Substitutions in an antibody Fv against 7,8-dihydroneopterin aldolase

The target was 7,8-dihydroneopterin aldolase from Ligilactobacillus: MYQIELKKMKFHSHIGVHPEEKMVGQDLEIDLRVQLNIAPNLQDKLSDYISYAKFYSIIRDIVATSRDDLIETVAKKITTSIKNKYPKQIAWVEVCVKKKTLPIDGIMESANVILKE

The starting Fv, numbered sequentially along each chain, was: VH: QVQLQQSGGGSVKPGGSLKLSCSASGFTVRYYLMSWVRQTPEKRLEWVASMYVDGEINYPDTVKGRFTISRDTVKNIVYLQMSSLRSEDTAMYYCVRANSYLDYWGQGTTVTVSS VL: DVLLTQTPLSLPVSLGEQASISCRSSQSLLYGDGSSNLEWYLQKPGQSPKLLIYKASNRASGVPDRFSGSGSGTDFTLKISRVEAEDLGIYYCFQLVDDPQTFGGGTKLEIK

In silico complex, binder last:
Amino acid sequence: MYQIELKKMKFHSHIGVHPEEKMVGQDLEIDLRVQLNIAPNLQDKLSDYISYAKFYSIIRDIVATSRDDLIETVAKKITTSIKNKYPKQIAWVEVCVKKKTLPIDGIMESANVILKE
Amino acid sequence: QVQLQQSGGGSVKPGGSLKLSCSASGFTVRYYLMSWVRQTPEKRLEWVASMYVDGEINYPDTVKGRFTISRDTVKNIVYLQMSSLRSEDTAMYYCVRANSYLDYWGQGTTVTVSS
Amino acid sequence: DVLLTQTPLSLPVSLGEQASISCRSSQSLLYGDGSSNLEWYLQKPGQSPKLLIYKASNRASGVPDRFSGSGSGTDFTLKISRVEAEDLGIYYCFQLVDDPQTFGGGTKLEIK
């Protein structure tokens, strides 16, 4: 059994409660970890391939179309969609949605929501 | 509250066409695996179509080329377009949501194909 | 294709008796974590099917503990320790390991 990890995926989003966030947008950074309950394929067959490119595309489409107020809603959409792409092969999904909105005088690097399901 | 409301069934002659509708409420179809499962008069259950979250579609050989699953993510509706219908397609058709397992089933829509 | 063979096709019982239904898979349904990806569904008269058991032995939410699933790999059993009137209907085993997704042929549980 193995994991697939997509790290530091960067997107421009219109998620958030403030008018500027919805109109102008802001950058989000997303980490994904997927625990599989199947073994890697020693035969190098595309038919058995769990595609990390599909994970990226699903996340990209969710972020591009989302106008949610809360990043935890985006995180829930991502975990639900990823799990339902390979419903029997995925044991769990962990997503971290990072809001990097501290341009000046920030004490922290980001505000994060982590959802594992 | 999750609900799947089906419509569009009826009787047709062999070679005819029907389009089934499945209106979802309480969840967004885009984020789930949506399937059609039919129950024959002999009470056998047969999977006939699936649409995955990324739009990938799969059919068994028995209906491939004759049935088309589609969805309208704005209206939150899943469709099954059936063409070139045969008598063996006579069944109760269920719209089904999968979330790891088949957790919500519609009420069923009867399709009868007879001369 | 994964073929699921259920026996018996019809199971007449008296209320309060134990019932046992078998499902045999043509291919192993084992996952790497040791679980088997087999589900059981009950269709009561006039209703749509409803999940009873997932991963061979786990009861779905709201399912009474008189229902138990067992087995691994290719041979699976659903047991009802004390049959009640509400348990009558058709039981199906199901797999979604490989396409085509397949159901067993069904077992009708009915009163003698």
């Amino acid at each position: 059994m193995y994991q697939i990890e997509l790290k530091k995926m960067k997107f421009h989003s219109h998620i958030g409660v403030h008018p500027e966030e919805k109109m102008v947008g802001q950058d989000l950074e997303i980490d994904l970890r997927v625990q599989l309950n199947i073994a890697p394929n020693l035969q190098d067959k595309l038919s058995d391939y769990i595609s990390y490119a599909k994970f990226y595309s699903i996340i990209r489409d969710i972020v591009a179309t989302s106008r949610d107020d809360l990043i935890e809603t985006v995180a829930k959409k991502i975990t639900t969609s990823i799990k339902n792409k390979y419903p029997k092969q995925i044991a769990w999904v962990e997503v971290c949605v990072k809001k990097k909105t501290l341009p000046i005088d920030g004490i922290m690097e980001s505000a994060n929501v982590i959802l594992k399901e | 509250q999750v609900q799947l409301q089906q419509s569009g069934g009826g009787s047709v002659k062999p070679g005819g066409s029907l389009k089934l509708s499945c209106s979802a409420s309480g969840f967004t179809v885009r984020y789930y695996l949506m399937s059609w499962v039919r129950q024959t008069p002999e009470k056998r259950l047969e999977w006939v179509a699936s649409m995955y979250v990324d739009g990938e579609i799969n059919y068994p050989d028995t209906v491939k080329g004759r049935f088309t699953i589609s969805r309208d993510t704005v209206k939150n509706i899943v469709y099954l377009q059936m063409s070139s219908l045969r008598s063996e397609d006579t069944a109760m058709y269920y719209c089904v949501r999968a979330n790891s397992y088949l957790d919500y089933w519609g009420q069923g829509t009867t399709v009868t194909v007879s001369s | 294709d994964v073929l699921l063979t259920q026996t018996p096709l019809s199971l007449p019982v008296s209320l309060g008796e134990q019932a046992s239904i078998s499902c045999r898979s043509s291919q192993s349904l084992l996952y790497g974590d040791g679980s088997s990806n087999l589900e059981w569904y009950l269709q009561k008269p006039g209703q749509s099917p409803k999940l009873l058991i997932y991963k061979a032995s786990n009861r779905a939410s709201g399912v009474p503990d008189r229902f138990s699933g067992s087995g691994s790999g290719t041979d699976f059993t659903l047991k009802i320790s004390r049959v009640e009137a509400e348990d009558l209907g058709i039981y199906y085993c199901f797999q979604l390991v490989d396409d085509p997704q397949t159901f067993g042929g069904g077992t009708k549980l009915e009163i003698k």

All structures and binding effects here are computed estimates that await experimental confirmation.

1. The variant with VH Tyr31 to Arg, VH Tyr52 to Arg and VL Gly32 to Thr, modelled with the target, was seemingly a far weaker binder than the start, which remained the best design so far. VH Tyr31 (CDR-H1) had rested against target Ile62 and Lys77, VH Tyr52 (CDR-H2) had met target Pro87, and VL Gly32 (CDR-L1) had shared a backbone hydrogen bond with target Asn37. No reliable complex emerged, perhaps because two arginines suited this lysine-rich surface poorly.

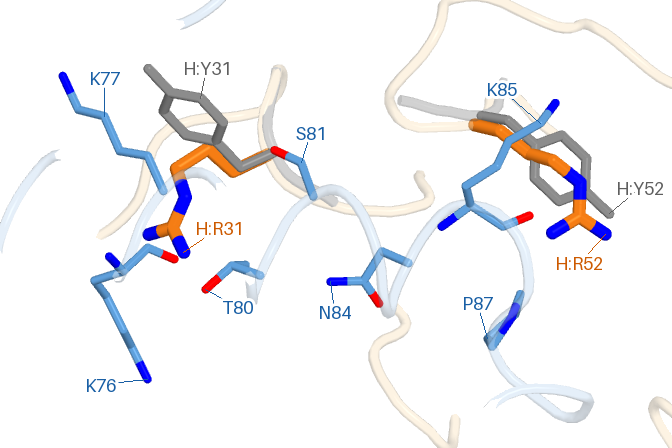
VH Tyr31 to Arg and VH Tyr52 to Arg, overlaid on the earlier pose near target Lys77 and Pro87, with old side chains gray, new ones orange and target residues blue. The close-ups each come from a single predicted structure, whose polar contacts are dashed; the text follows the consensus of the predictions, so the two can differ.

2. For the design with VH Tyr31 to Leu, VH Tyr32 to Arg and VL Asp33 to Phe, predicted affinity declined sharply from the start. The tyrosines had covered target Ile62, Lys77 and Thr80, while VL Asp33 had touched target Met1. The new contacts were uncertain, but losing adjacent rings may have spoiled the fit against the helices.

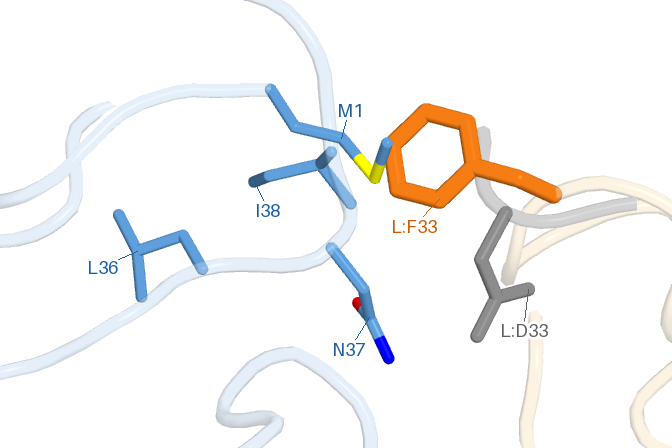
VL Asp33 to Phe, overlaid near target Met1 and Asn37.

3. VH Tyr31 to Leu, VH Asn99 to Leu and VH Ser100 to Val, considered together, greatly worsened predicted binding and left the Fv's placement unclear. Besides removing a ring, they made CDR-H3 greasier beside polar target Lys83 and Asn84. Leucine's side chain could not reproduce the hydrogen bond from VH Asn99 to target Asn84.

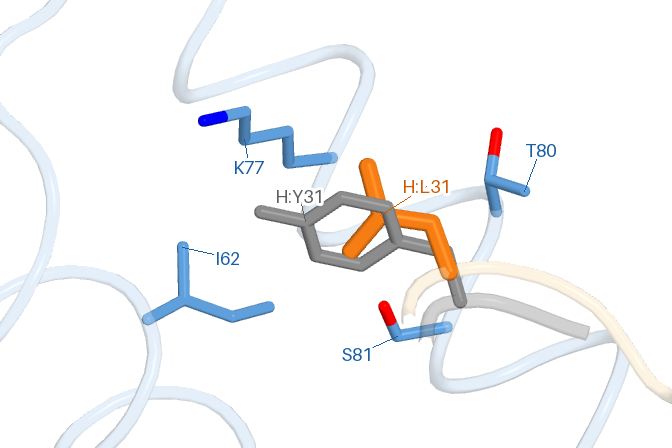
VH Tyr31 to Leu, near target Ile62 and Lys77.

4. As for VH Tyr31 to Phe, VH Ser100 to Thr and VL Asn37 to Leu, the combination weakened computed affinity. VH Phe31 still lay against target Ile62 and Lys77, the VH Thr100 backbone hydrogen-bonded to target Asn84, and VL Leu37, like the asparagine, only grazed target Lys88. VL Tyr31 traded its hydrogen bond to the target Lys88 backbone for contact with target Ile38 and Gln89. These mixed changes did not clearly explain the decline.

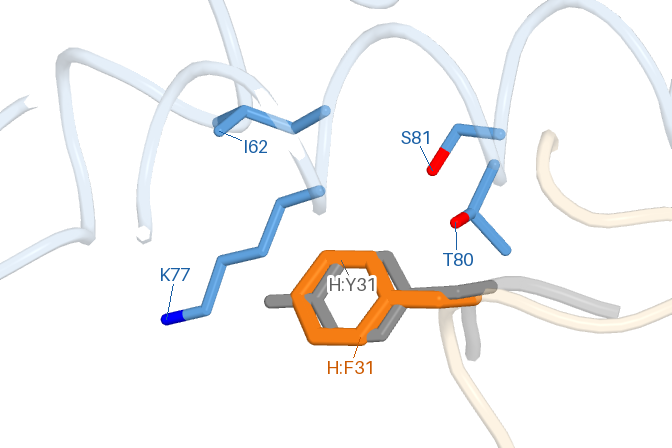
VH Tyr31 to Phe, near target Ile62 and Lys77.

5. With VH Tyr31 to Phe, VH Ala98 to Lys and VL Gly32 to Ile, the modelled Fv appeared to bind far less tightly and found no dependable position. Lysine put bulk and positive charge where alanine had just reached target Asn84. Branched isoleucine may also have distorted the glycine backbone that had bonded to target Asn37.

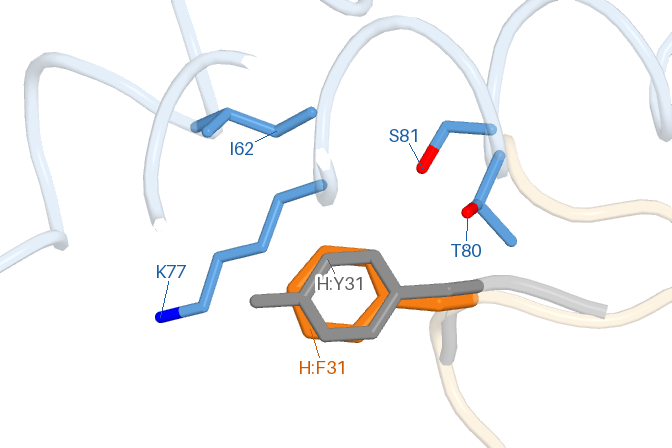
VH Tyr31 to Phe, overlaid near target Ile62 and Lys77.

6. The design with VH Tyr32 to Ala, VH Leu33 to Ser and VH Tyr52 to Phe was assessed, and the predicted effect was strongly detrimental. The original residues had lined target Thr80, Asn84 and Pro87. The new arrangement was unresolved, but alanine and serine probably offered too little surface to replace that packing.

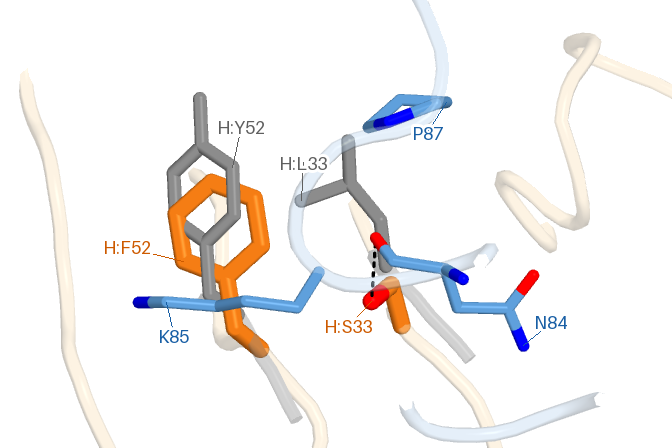
VH Tyr52 to Phe and VH Leu33 to Ser, near target Asn84 and Pro87.

7. The variant with VH Tyr31 to Ser, VH Asp54 to Tyr and VL Asp33 to Met, modelled in complex, was seemingly a much weaker binder, with no trustworthy orientation. VH Asp54 in CDR-H2 had formed salt bridges with target Lys54 and Lys85. Neutral tyrosine could not, a likely cost on top of losing the ring at VH 31.

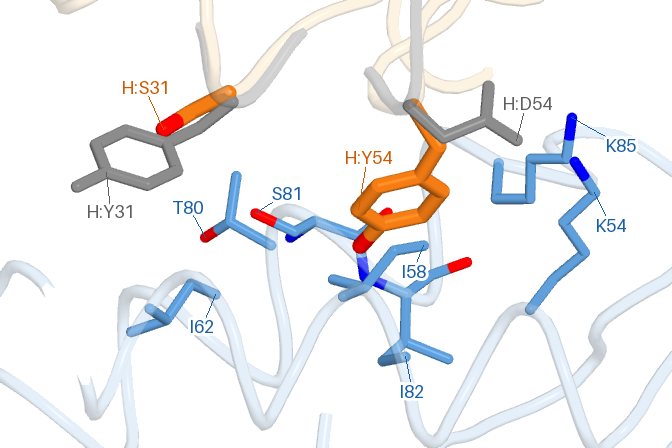
VH Asp54 to Tyr and VH Tyr31 to Ser, overlaid near target Lys54, Ile62 and Lys85.

8. For the design with VH Leu33 to Gln, VH Asn99 to Ile and VL Asp33 to Phe, computed affinity fell steeply. Hydrophobic side chains replaced the polar neighbours of target Asn84 and Met1. Isoleucine may have matched the target's amide poorly, although the complex was too uncertain to show it.

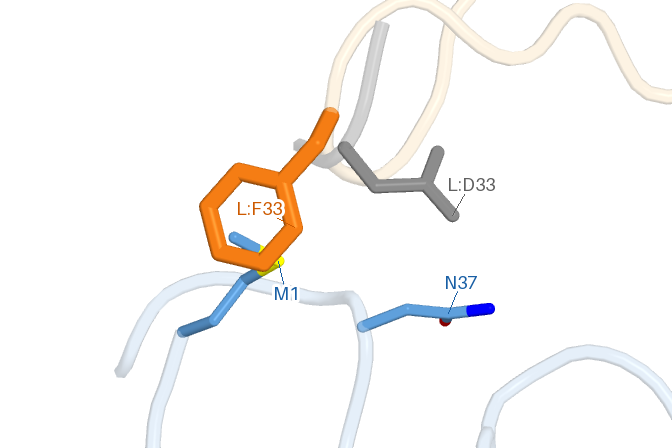
VL Asp33 to Phe, overlaid near target Met1 and Asn37.

9. Next considered were VH Tyr31 to Asn, VH Asp54 to Val and VL Gly32 to Val, which made predicted binding far worse. They removed the ring beside target Ile62, the charge paired with target Lys54 and Lys85, and the flexible glycine beside target Asn37. Without a credible complex, any of these remained a possible cause.

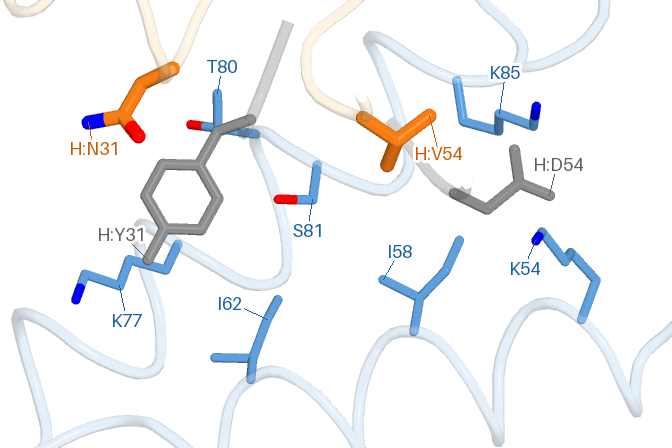
VH Tyr31 to Asn and VH Asp54 to Val, near target Lys54, Ile62 and Lys85.

10. As for VH Tyr32 to Glu, VH Val53 to Trp and VL Leu96 to Asn, these greatly weakened expected affinity and left the binding geometry undefined. VH Val53 had nestled against target Ser81, Asn84 and Lys85, where tryptophan may have been too large. Polar groups also replaced the ring on target Thr80 and the CDR-L3 leucine against target Lys88.

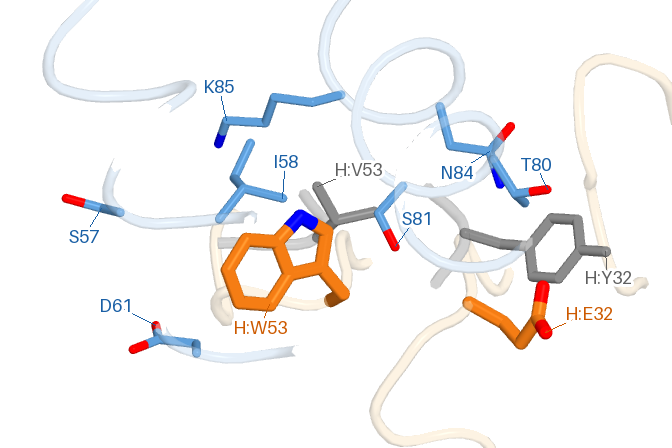
VH Val53 to Trp and VH Tyr32 to Glu, near target Thr80, Ser81 and Lys85.

11. With VH Leu33 to Gln, VH Asp54 to Met and VL Tyr31 to Ile, the Fv was predicted to bind much less tightly and could not be placed reliably. VL Tyr31 had lain against target Asn37 and Lys88. Methionine could not keep the salt bridges of VH Asp54, again a plausible cost.

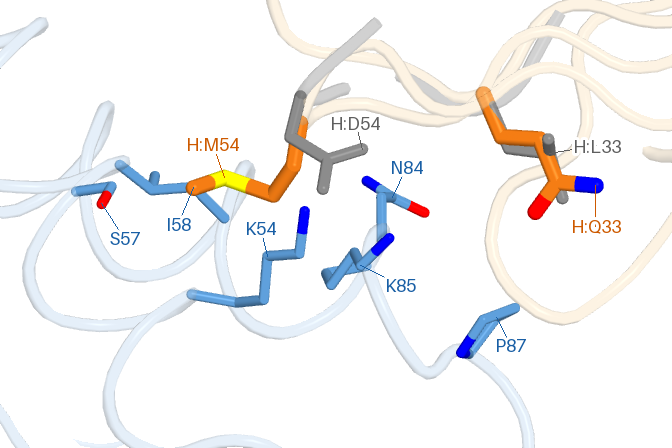
VH Asp54 to Met and VH Leu33 to Gln, overlaid near target Lys54, Lys85 and Pro87.

12. For VH Leu33 to Phe, VH Tyr52 to Arg and VL Leu96 to Ile, the computed verdict was strongly detrimental. The old VH residues had bordered target Pro87, and VL Leu96 had met target Lys88. No convincing interface formed in the model, possibly because arginine brought a like charge near target Lys85.

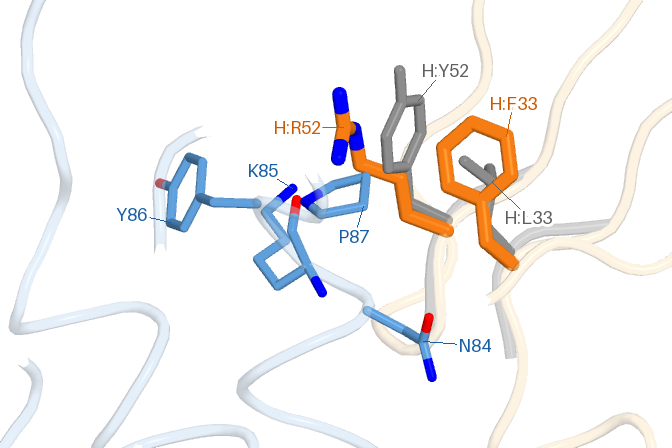
VH Tyr52 to Arg and VH Leu33 to Phe, overlaid near target Lys85 and Pro87.

13. The variant with VH Tyr32 to Arg, VH Asp54 to Val and VL Asp33 to Gly was, as modelled, a far weaker binder with indeterminate contacts. Removing two acids and replacing the ring on target Thr80 with a base probably reduced attraction to the target's lysines. The start was still the best design so far.

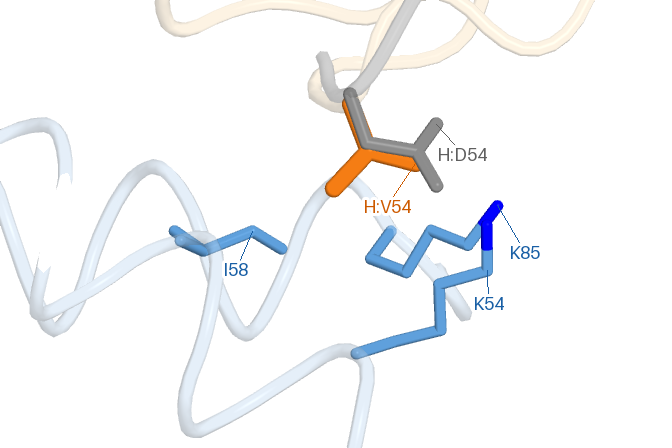
VH Asp54 to Val, overlaid near target Lys54, Ile58 and Lys85.

14. For the design with VH Tyr31 to Phe, VL Tyr31 to Asp and VL Pro100 to Arg, predicted affinity improved. VH Phe31 held target Ile62 and Lys77 without a hydroxyl. VL Asp31 gave up the tyrosine's contacts with target Lys88 but stayed against target Asn37 and gained a hydrogen bond to it, a natural pairing of carboxylate and amide. VL Arg100 made no lasting target contact, while VH Tyr52 gained packing against target Lys85. No substitution could be credited alone, and all three were carried forward.

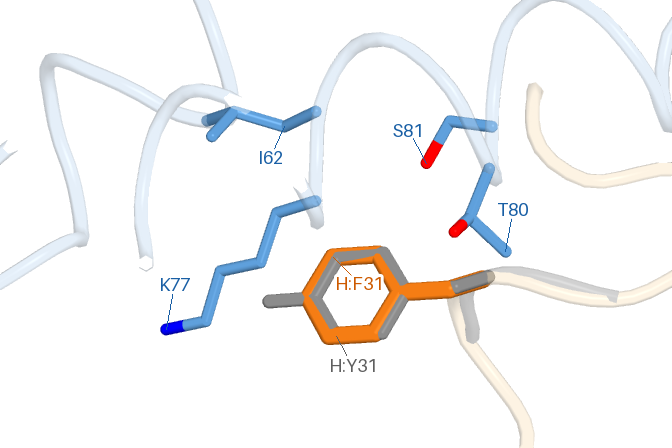
VH Tyr31 to Phe, near target Ile62 and Lys77.

15. VH Asn99 to Asp, VL Asp98 to Glu and VL Asp99 to Thr, considered together, greatly worsened predicted binding relative to design 14. VH Asp99 kept the hydrogen bond to target Asn84, and neither CDR-L3 position engaged the target steadily before or after. VH Arg30 lost its hydrogen bond to the target Asp61 backbone, which hardly explained so large a decline.

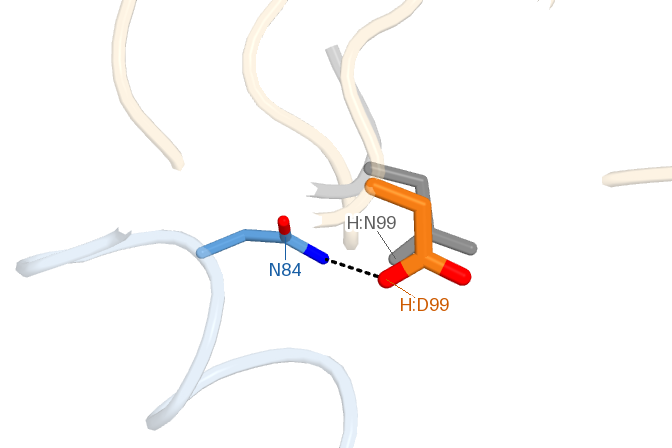
VH Asn99 to Asp, near target Asn84.

16. As for VH Ala98 to Ile, VH Asn99 to Asp and VL Asp33 to Asn, these improved computed affinity over design 14 and were kept. VH Ile98, like alanine, only brushed target Asn84, and the hydrogen bond from VH 99 to that residue faded to a slight contact. VL Asn33 lay against target Met1 as aspartate had. The contacts did not account for the gain.

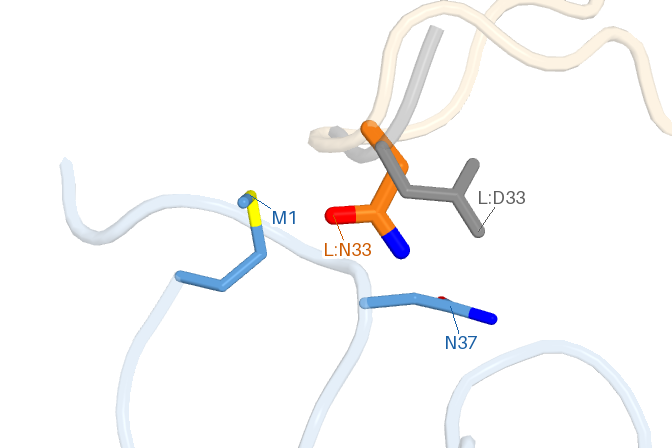
VL Asp33 to Asn, near target Met1 and Asn37.

17. With VH Leu102 to Gly, VL Ala56 to Val and VL Asp98 to Glu, the modelled Fv appeared to bind far less tightly than design 16. None of these positions had held the target, and only VL Glu98 now grazed it, at target Ser47. VH Arg30 lost its hydrogen bonds to target Asp61 and Thr65, and VH Phe31 left target Ile62. New VH contacts with target Asn84, Pro87 and Lys88 did not compensate, suggesting an indirect shift of the loops.

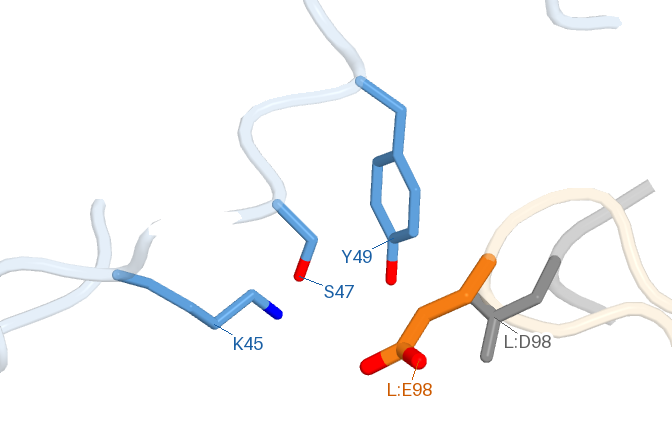
VL Asp98 to Glu, near target Lys45, Ser47 and Tyr49.

Design 16 was the best overall, predicted to bind far better than the start, with moderate confidence in its interface. It carried VH Tyr31 to Phe, Ala98 to Ile and Asn99 to Asp, together with VL Tyr31 to Asp, Asp33 to Asn and Pro100 to Arg.

Its sequence was: VH: QVQLQQSGGGSVKPGGSLKLSCSASGFTVRFYLMSWVRQTPEKRLEWVASMYVDGEINYPDTVKGRFTISRDTVKNIVYLQMSSLRSEDTAMYYCVRIDSYLDYWGQGTTVTVSS VL: DVLLTQTPLSLPVSLGEQASISCRSSQSLLDGNGSSNLEWYLQKPGQSPKLLIYKASNRASGVPDRFSGSGSGTDFTLKISRVEAEDLGIYYCFQLVDDRQTFGGGTKLEIK

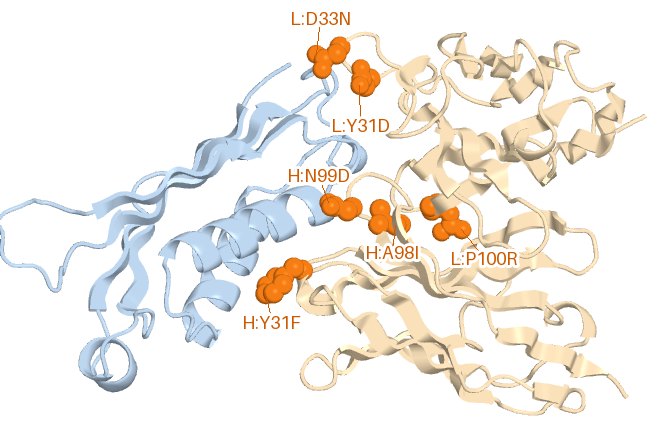
The final complex, with the target pale blue, the Fv pale orange and the side chains that differ from the start as orange spheres.

On the target's helices, the predictions favored VH Arg30 hydrogen-bonded to target Asp61 and Thr65, an aromatic ring at VH 31 against target Ile62 and Lys77, and VH Tyr32 on target Thr80. Around target Lys85 they favored aromatic VH Tyr52, compact VH Val53 and acidic VH Asp54 and Glu56, with the aspartate also pairing with target Lys54.

On the target's loops, the favored design had small polar residues flanking VL Gly32, beside target Asn37 and Met1. It held target Lys88 through the VH Ser100 backbone, packing from VL Asn37 and Leu96, and a salt bridge from VL Glu39.

The predictions disfavored designs that added arginine to CDR-H1 or CDR-H2, removed their rings, neutralized VH Asp54, enlarged VH Val53 or VL Gly32, or loosened the hydrogen bonds of VH Arg30. Because substitutions always came in groups, each of these preferences is an inference.